# Nanobody variants against an IclR-type helix-turn-helix protein

The target was an HTH iclR-type domain-containing protein from Bacillota, possibly a single domain of the full protein. The binding site was a largely helical surface that mixed hydrophobic and charged side chains.

Target sequence: MKLTPAKLRYLLTIAALEKTGDGIRCIDIAVQLGVSRASACRMLSAFAGEGILSQEPDRTVRLTEAGRRMAQGYEDRFGQLYPFFHETLELSPYDARECAMALCASLSQGSMTALCESLDMKAGLPGC

Starting nanobody (VHH) sequence: QVQLQESGGGSVQAGGSLRLSCVASGSIDSFFSMDWYRQAPGKQRELVAGITFLEILLYGDFVKGRFTISRDNAKNTVYLQMDSLKPEDTAVYYCAAEPFPGRSRRAPYWGHGTQVTVSS

Predicted starting complex, target first:
């Protein structure tokens, strides 16, 4: 399953908020992303329909096991790309994040693997 | 390898304020998150606040708007402003830097901690 850049930002925000151990509500996401509560609710409902989230009886959401694996996969890709843009290309933290996010969202898994292998010609970085 | 040094702890009366600082030996932009944890005697370490690489702010439920995390990337420093302190906030406060999952090191880096004591 391939996410748009907007959906990816939602997914990573949900994954971060789960770290607190509290239930996540539409307003929590809306505040973090600077979007309307209605937009956040629509996205969370769409994720629930796709099996990425489960809705709890108290109107909060949690990542499903599949959703958590998806989030972890994108976090791993970002962790491999961001150092290249920030450290090797010496882009600002803002630009490096934007570049890495765009590639994480747009590239197929095969393309991502090939890119990571090419980036680590000197250091022997394990495959993505 | 990054080293983290906390400061700003101390003793204060209930209702008072303290500002904790955590200075990193390297760029804090290179981490998945920068966090504050606390541990009172006989209790498990618990998340107080965090700021992620996407600048998402996290707070434990017990914070209830009393604490604010911030960072100054130019100084490689993370702050925890603690207001309206309660005796229940008495603990050792630790700074943590969490690496990105794809890096070789996966365990957080921890500071040595700074004691916060809030008296009645």
């Amino acid at each position: 399953m391939k996410l748009t850049p907007a959906k990816l930002r939602y997914l990573l925000t949900i994954a971060a908020l789960e770290k607190t151990g509290d239930g996540i509500r539409c307003i929590d996401i809306a505040v973090q992303l600077g979007v309307s509560r209605a937009s956040a609710c629509r996205m969370l409902s769409a994720f629930a329909g796709e099996g990425i989230l489960s809705q709890e009886p108290d109107r909060t959401v949690r990542l499903t096991e599949a959703g958590r694996r998806m989030a972890q996969g994108y976090e791993d890709r970002f962790g491999q790309l961001y150092p290249f843009f920030h450290e090797t290309l010496e882009l600002s933290p803002y630009d490096a994040r934007e570049c890495a996010m765009a590639l994480c969202a747009s590239l197929s898994q095969g393309s991502m693997t090939a890119l990571c292998e090419s980036l680590d010609m000197k250091a022997g970085l394990p495959g993505c | 390898q990054v080293q983290l040094q906390e400061s700003g702890g101390g003793s204060v009366q209930a209702g008072g304020s303290l500002r904790l600082s955590c200075v990193a030996s390297g760029s804090i932009d290179s981490f998945f998150s920068m966090d504050w944890y606390r541990q009172a005697p006989g209790k498990q370490r618990e998340l107080v606040a965090g700021i992620t690489f996407l600048e998402i702010l996290l707070y434990g439920d017990f914070v209830k708007g009393r604490f604010t995390i911030s960072r100054d990337n130019a100084k490689n420093t993370v702050y925890l402003q603690m207001d309206s302190l309660k005796p229940e906030d008495t603990a050792v406060y630790y700074c943590a830097a969490e690496p990105f999952p794809g890096r070789s090191r996966r365990a957080p880096y921890w500071g040595h901690g700074t004691q916060v004591t809030v008296s009645s």

Residues are numbered sequentially along each chain, not by an antibody scheme. None of these binders was made or assayed, and all structures and outcomes are computed predictions. Each step was built on, and compared with, the best design up to that point, called the working design.

Step 1. The change p.Ile56Leu in CDR2 left the rank about the same. Ile56 had packed against target Thr13, Ala16 and Gln32, whereas leucine kept only Thr13. Elsewhere, binder Ser30 and the backbone of binder Asp61 gained hydrogen bonds to target Glu87 and Asp22, respectively. The position appeared to accept either aliphatic isomer, and the starting design was retained.

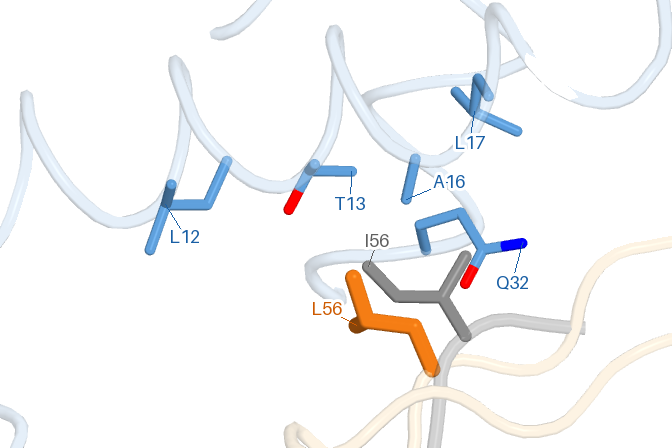
Binder p.Ile56Leu near target Thr13, Ala16 and Gln32, with the old side chain in gray, the new one in orange and target residues in blue. These views use one predicted model apiece and draw its polar contacts as dashes; the description keeps to bonds found in a majority of the models.

Step 2. With p.Glu55Gly/p.Ile56Tyr in CDR2, predicted affinity fell sharply, and the binder could not be placed reliably on the target. Glycine removed the carboxylate that had formed a salt bridge with target Arg97, while tyrosine put a large ring where isoleucine had met target Thr13, Ala16 and Gln32. Either could have been responsible, and the pair was discarded.

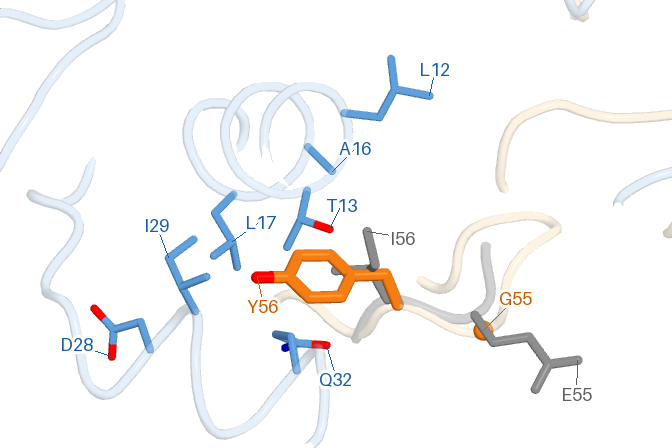
Binder p.Glu55Gly/p.Ile56Tyr laid onto the earlier design's pose, near target Thr13, Ala16 and Gln32.

Step 3. On its own, p.Ile56Tyr ranked far lower and again gave no trustworthy binding arrangement. Tyrosine was therefore enough to account for the previous result, leaving the cost of glycine unknown. Since leucine had been tolerated, the space by target Thr13 and Ala16 probably suited a medium aliphatic side chain but not a long, rigid ring.

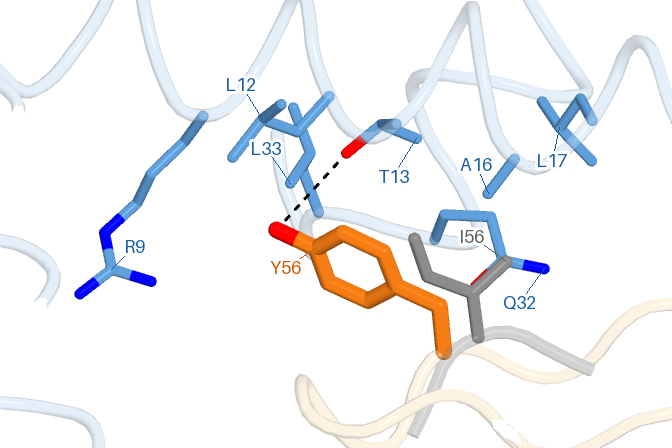
Binder p.Ile56Tyr near target Leu12, Thr13, Ala16 and Gln32.

Step 4. Predicted affinity increased with p.Phe53Tyr in CDR2. Both rings packed against target Phe78, so the added hydroxyl preserved the aromatic pairing. Binder Asp29 gained contact with target His86, and the Ser30 and Asp61 hydrogen bonds of step 1 reappeared. A small shift in binding geometry may have helped, although those bonds had brought no benefit in step 1. This variant became the working design.

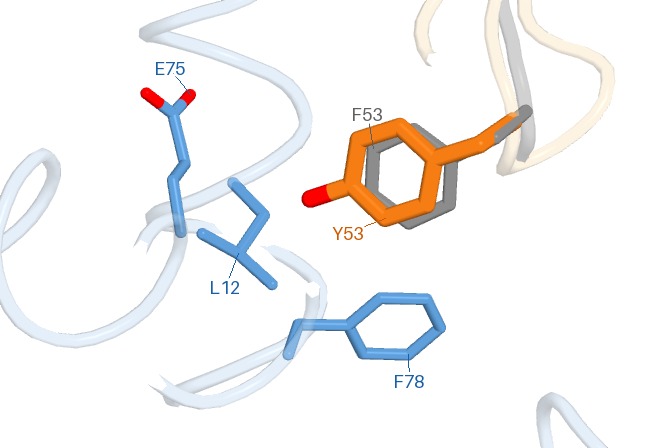
Binder p.Phe53Tyr near target Leu12, Glu75 and Phe78.

Step 5. The pair p.Asp29Gln/p.Leu54Tyr was predicted to be very harmful. In CDR1, Asp29 had made a backbone hydrogen bond to target Tyr82 and rested against target His86 and Pro93; glutamine kept only Pro93. In CDR2, tyrosine still touched target Leu12, as leucine had. Lost CDR1 contacts or crowding by the larger ring could explain the drop, and neither change was kept.

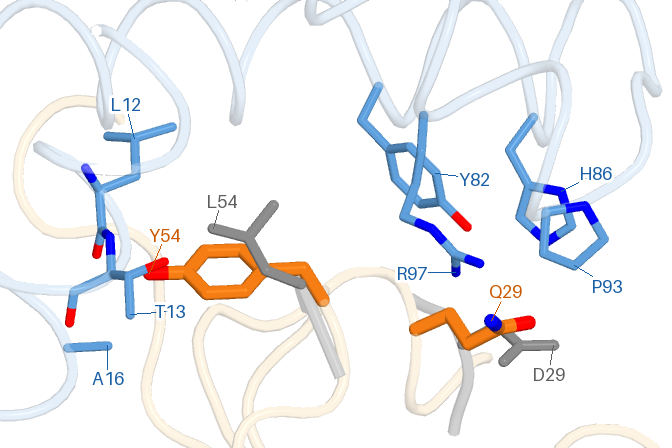
Binder p.Asp29Gln/p.Leu54Tyr near target Leu12, Tyr82, His86 and Pro93.

Step 6. The variant p.Asp29Tyr/p.Ser104Val ranked worse. Tyr29 lay against target Tyr82 and Pro93 but lacked the backbone hydrogen bond and the contact with target His86. In CDR3, valine reached target Pro126, where serine had no lasting partner. The new hydrophobic contacts may not have made up for the lost ones, and the working design stood.

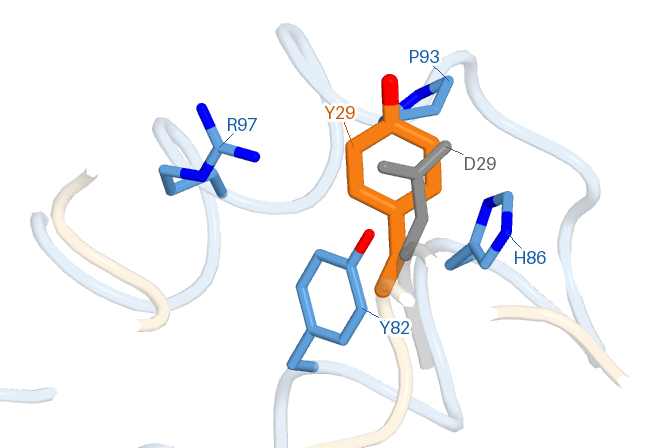
Binder p.Asp29Tyr near target Tyr82, His86 and Pro93.

Step 7. Together, p.Ser30Met/p.Phe32Ala in CDR1 were predicted to be harmless. Methionine exchanged the serine's hydrogen bond to target Glu87 for packing on target Tyr82, Pro83 and Glu87, while alanine gave up the ring's contact with target Glu75. Binder Asp29 and Asp61 also parted from target His86 and Asp22, respectively. Gains and losses may have cancelled, and the pair was not adopted.

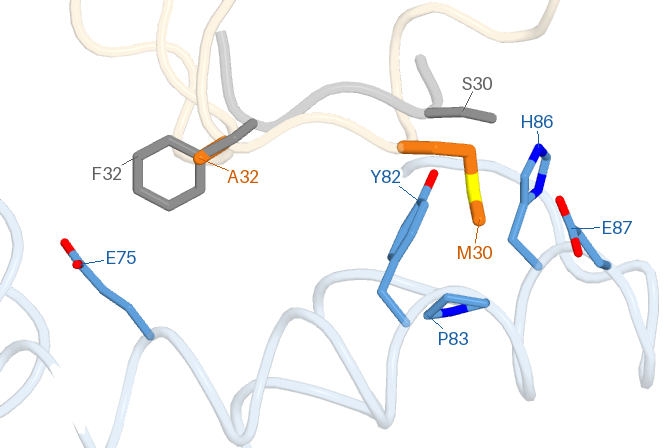
Binder p.Ser30Met/p.Phe32Ala near target Glu75, Tyr82, Pro83 and Glu87.

Step 8. Predicted affinity decreased with p.Phe32Gln/p.Tyr59Trp. Gln32 of the binder only grazed target Glu75, and CDR2 position 59 stayed at the fringe near target Thr20. The clearer losses lay elsewhere: the salt bridge from binder Glu55 to target Arg97, the packing of binder Leu47 on target Thr20, and the backbone hydrogen bond from binder Asp61 to target Asp22. The effect may thus have been indirect, and both changes were dropped.

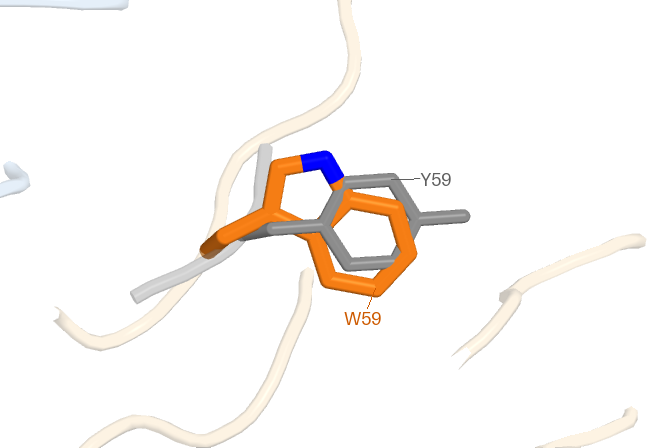
Binder p.Tyr59Trp, with no target residue close enough to be drawn.

Step 9. After p.Ser27Gly/p.Thr52Asn, the rank was essentially unchanged. Glycine lost a faint CDR1 contact with target His86, from which binder Asp29 also withdrew. In CDR2, asparagine brushed target Ala16 as lightly as threonine had. Both positions seemed peripheral, and the original residues stayed.

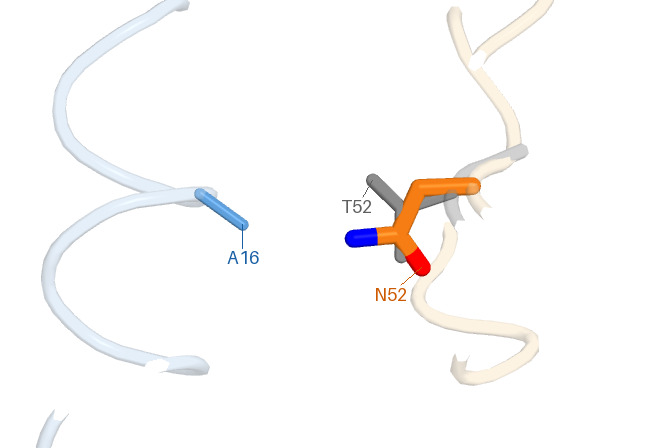
Binder p.Thr52Asn near target Ala16.

Step 10. Repeated with binder Tyr53 in place, p.Ile56Leu was again predicted to be harmless. Leucine packed on target Thr13 and Gln32 but not Ala16, and binder Pro101 lost contact with target Glu75. As in step 1, a differently branched side chain of the same size seemed to serve equally well. Isoleucine was retained.

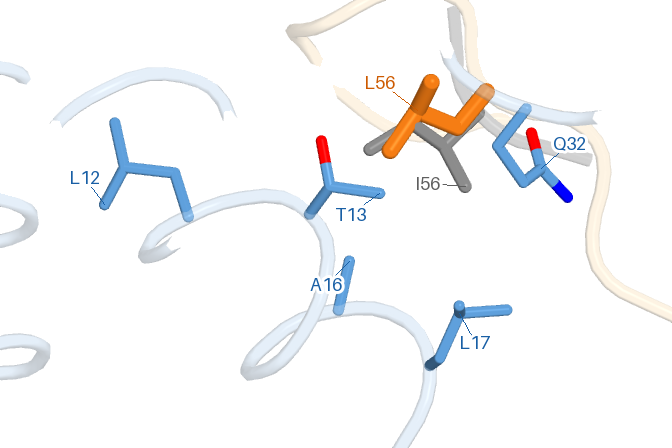
Binder p.Ile56Leu near target Thr13, Ala16 and Gln32.

Step 11. For p.Tyr53Arg/p.Phe100Leu, predicted affinity fell steeply, and no dependable complex was obtained. The changes removed both the CDR2 ring on target Phe78 and the CDR3 ring on target Phe78, Gly79 and Tyr82. A charged arginine and a smaller leucine were probably poor substitutes on this aromatic patch, though their separate effects were unresolved. The pair was rejected.

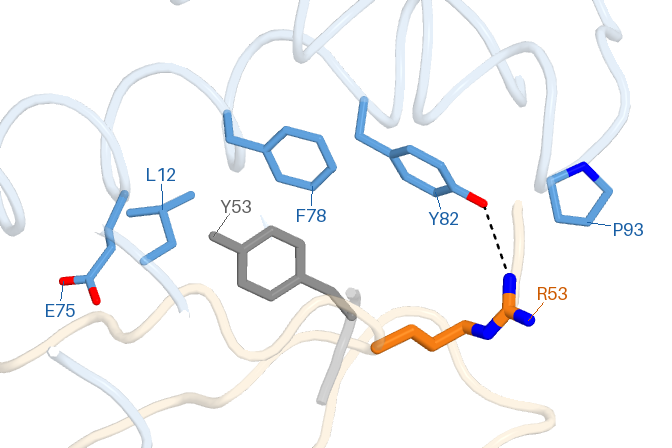
Binder p.Tyr53Arg near target Leu12, Phe78 and Tyr82.

Step 12. The single CDR2 change p.Leu57Ala ranked far worse. Leu57 had made a backbone hydrogen bond to target Gln32, which alanine scarcely reached. Binder Asp61 also lost target Asp22, and binder Phe100 lost target Tyr82. Because alanine has the same backbone, the leucine side chain probably helped hold the loop in position. It was kept.

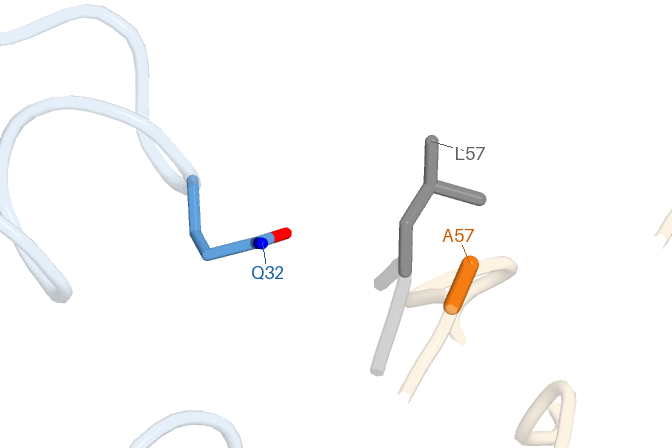
Binder p.Leu57Ala near target Gln32.

Step 13. The combination p.Asp29Ser/p.Arg103Asp ranked lower. Ser29 kept the backbone hydrogen bond to target Tyr82 and the packing on target Pro93, and it hydrogen-bonded to target His86. In CDR3, Arg103 had no stable partner in the working design, whereas aspartate touched target Pro126. These contacts did not explain the decline, although added negative charge near an acidic target surface might. Neither change was carried forward.

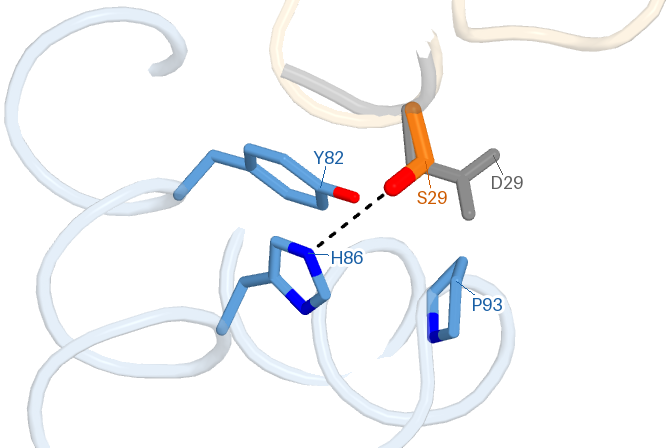
Binder p.Asp29Ser near target Tyr82, His86 and Pro93.

Step 14. With p.Ile56Leu/p.Phe100Tyr, predicted affinity rose. Leu56 packed only on target Thr13, while Tyr100 kept the phenylalanine's contacts with target Phe78, Gly79 and Tyr82. Nearby, binder Pro101 moved from target Glu75 to Asp76 and Gly79, and binder Arg103 gained a backbone-to-backbone hydrogen bond with target Gly127. Since leucine alone had been neutral, tyrosine was the likely source of the gain, perhaps by repositioning CDR3. Both changes entered the working design.

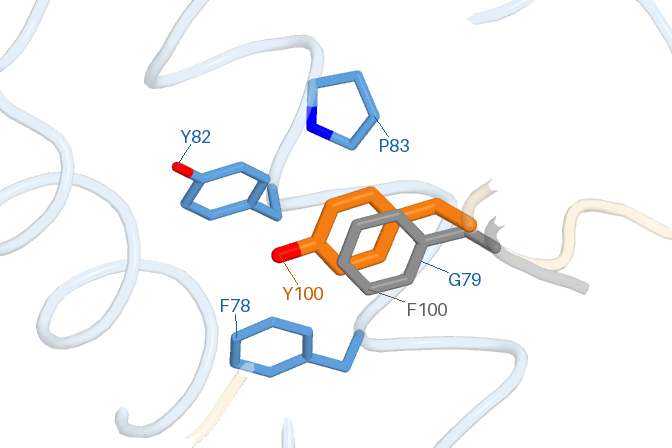
Binder p.Phe100Tyr near target Phe78, Gly79, Tyr82 and Pro83.

Step 15. The pair p.Tyr59Glu/p.Arg103Leu was predicted to be harmful. Arg103 had formed a salt bridge with target Asp120, besides its backbone hydrogen bond and packing at target Gly127 and Cys128; leucine kept only Cys128. Glu59 remained marginal but brought a negative charge near target Asp22. Both changes plausibly worsened the charge match, and they were discarded.

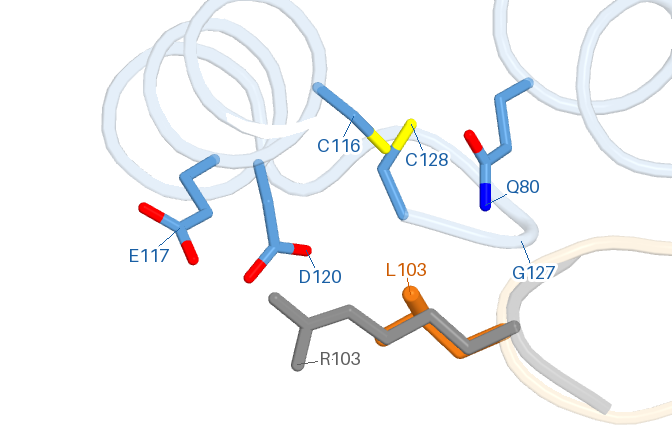
Binder p.Arg103Leu near target Asp120, Gly127 and Cys128.

Step 16. Introduced alone, p.Arg103Asp decreased predicted affinity. Aspartate lost the hold on target Asp120, Gly127 and Cys128 and made only glancing contact with target Asp76. Binder Asp29 also released target Tyr82 and Pro93, and binder Arg105 no longer packed on target Gln72. All three variants lacking Arg103 had ranked lower, consistent with a preference for positive charge here, and arginine stayed.

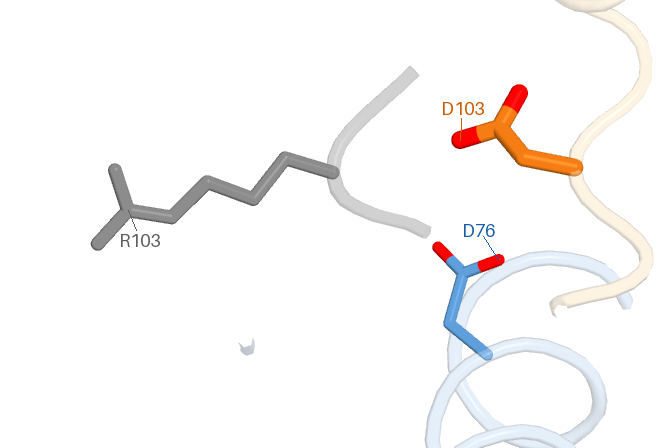
Binder p.Arg103Asp near target Asp76, with the old binder laid onto the new pose.

Step 17. The variant p.Ser33Glu/p.Pro101Lys ranked worse. In CDR1, Glu33 turned a hydrogen bond with target Lys19 into a salt bridge, but binder Asp35 and Glu98 already paired with that lysine. Lys101 lost the proline's packing on target Asp76 and Gly79, and binder Arg103 lost its bonds to target Asp120 and Gly127. Proline's rigidity may have supported the CDR3 conformation, although the changes were not tried separately. Neither was adopted.

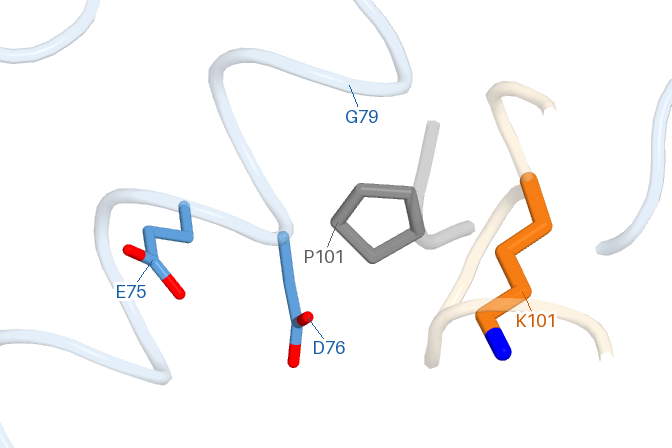
Binder p.Pro101Lys near target Glu75, Asp76 and Gly79.

Step 18. Predicted affinity fell markedly with p.Tyr100Arg/p.Pro101Trp. Arg100 left target Phe78 and Tyr82 and only skimmed target Gly79, while Trp101 found no consistent contact. The bonds from binder Arg103 to target Asp120 and Gly127, and from binder Asp29 to target Tyr82, also disappeared. Losing the aromatic ring and the proline together probably unseated CDR3, and the pair was rejected.

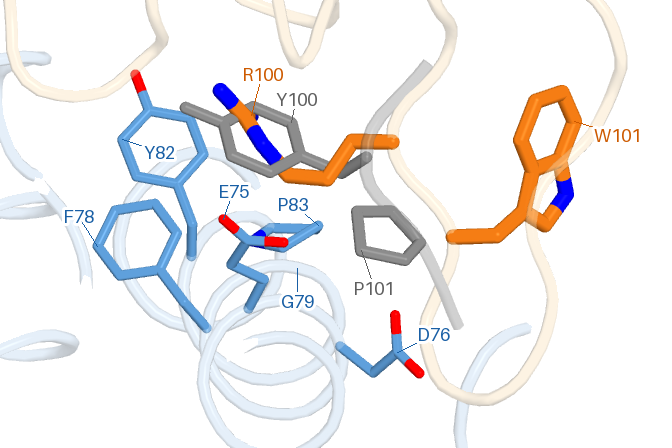
Binder p.Tyr100Arg/p.Pro101Trp near target Asp76, Phe78, Gly79 and Tyr82.

The best design overall was that of step 14, carrying p.Phe53Tyr/p.Ile56Leu/p.Phe100Tyr. It ranked far higher than the starting design, and its interface was predicted with confidence.

Final sequence: QVQLQESGGGSVQAGGSLRLSCVASGSIDSFFSMDWYRQAPGKQRELVAGITYLELLLYGDFVKGRFTISRDNAKNTVYLQMDSLKPEDTAVYYCAAEPYPGRSRRAPYWGHGTQVTVSS

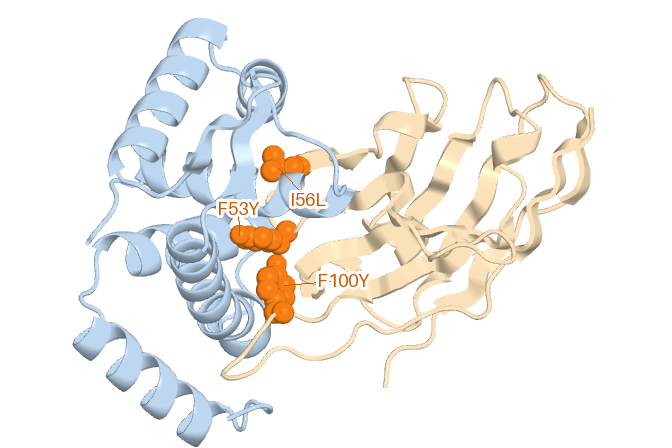
The final complex, with the target in pale blue, the binder in pale orange and side chains that differ from the start as orange spheres.

The predictions favored aromatic residues at binder positions 53 and 100, against target Phe78, Gly79 and Tyr82, with tyrosine preferred to phenylalanine. In CDR2, they favored isoleucine or leucine at position 56 beside target Thr13, and leucine at 57, whose backbone bonded to target Gln32. Binder Leu54 and Leu58 extended this hydrophobic contact over target Leu12, Ala16 and Leu17.

Charge pairing supplied much of the remaining modelled interface. Binder Asp35 and Glu98 met target Lys19, and binder Glu55 met target Arg97, although none was changed in isolation. In CDR3, the predictions favored Pro101 against target Asp76 and Gly79 and a positive Arg103 by target Asp120, while binder Arg105 paired with target Glu75 and Asp76. No variant that replaced binder Asp29, next to target Tyr82 and Pro93, ranked as well, but each carried a second change.

The clearest changes to avoid, by these predictions, were tyrosine at binder position 56, alanine at 57 and aspartate at 103. Paired changes that removed the ring at position 100 were also strongly disfavored.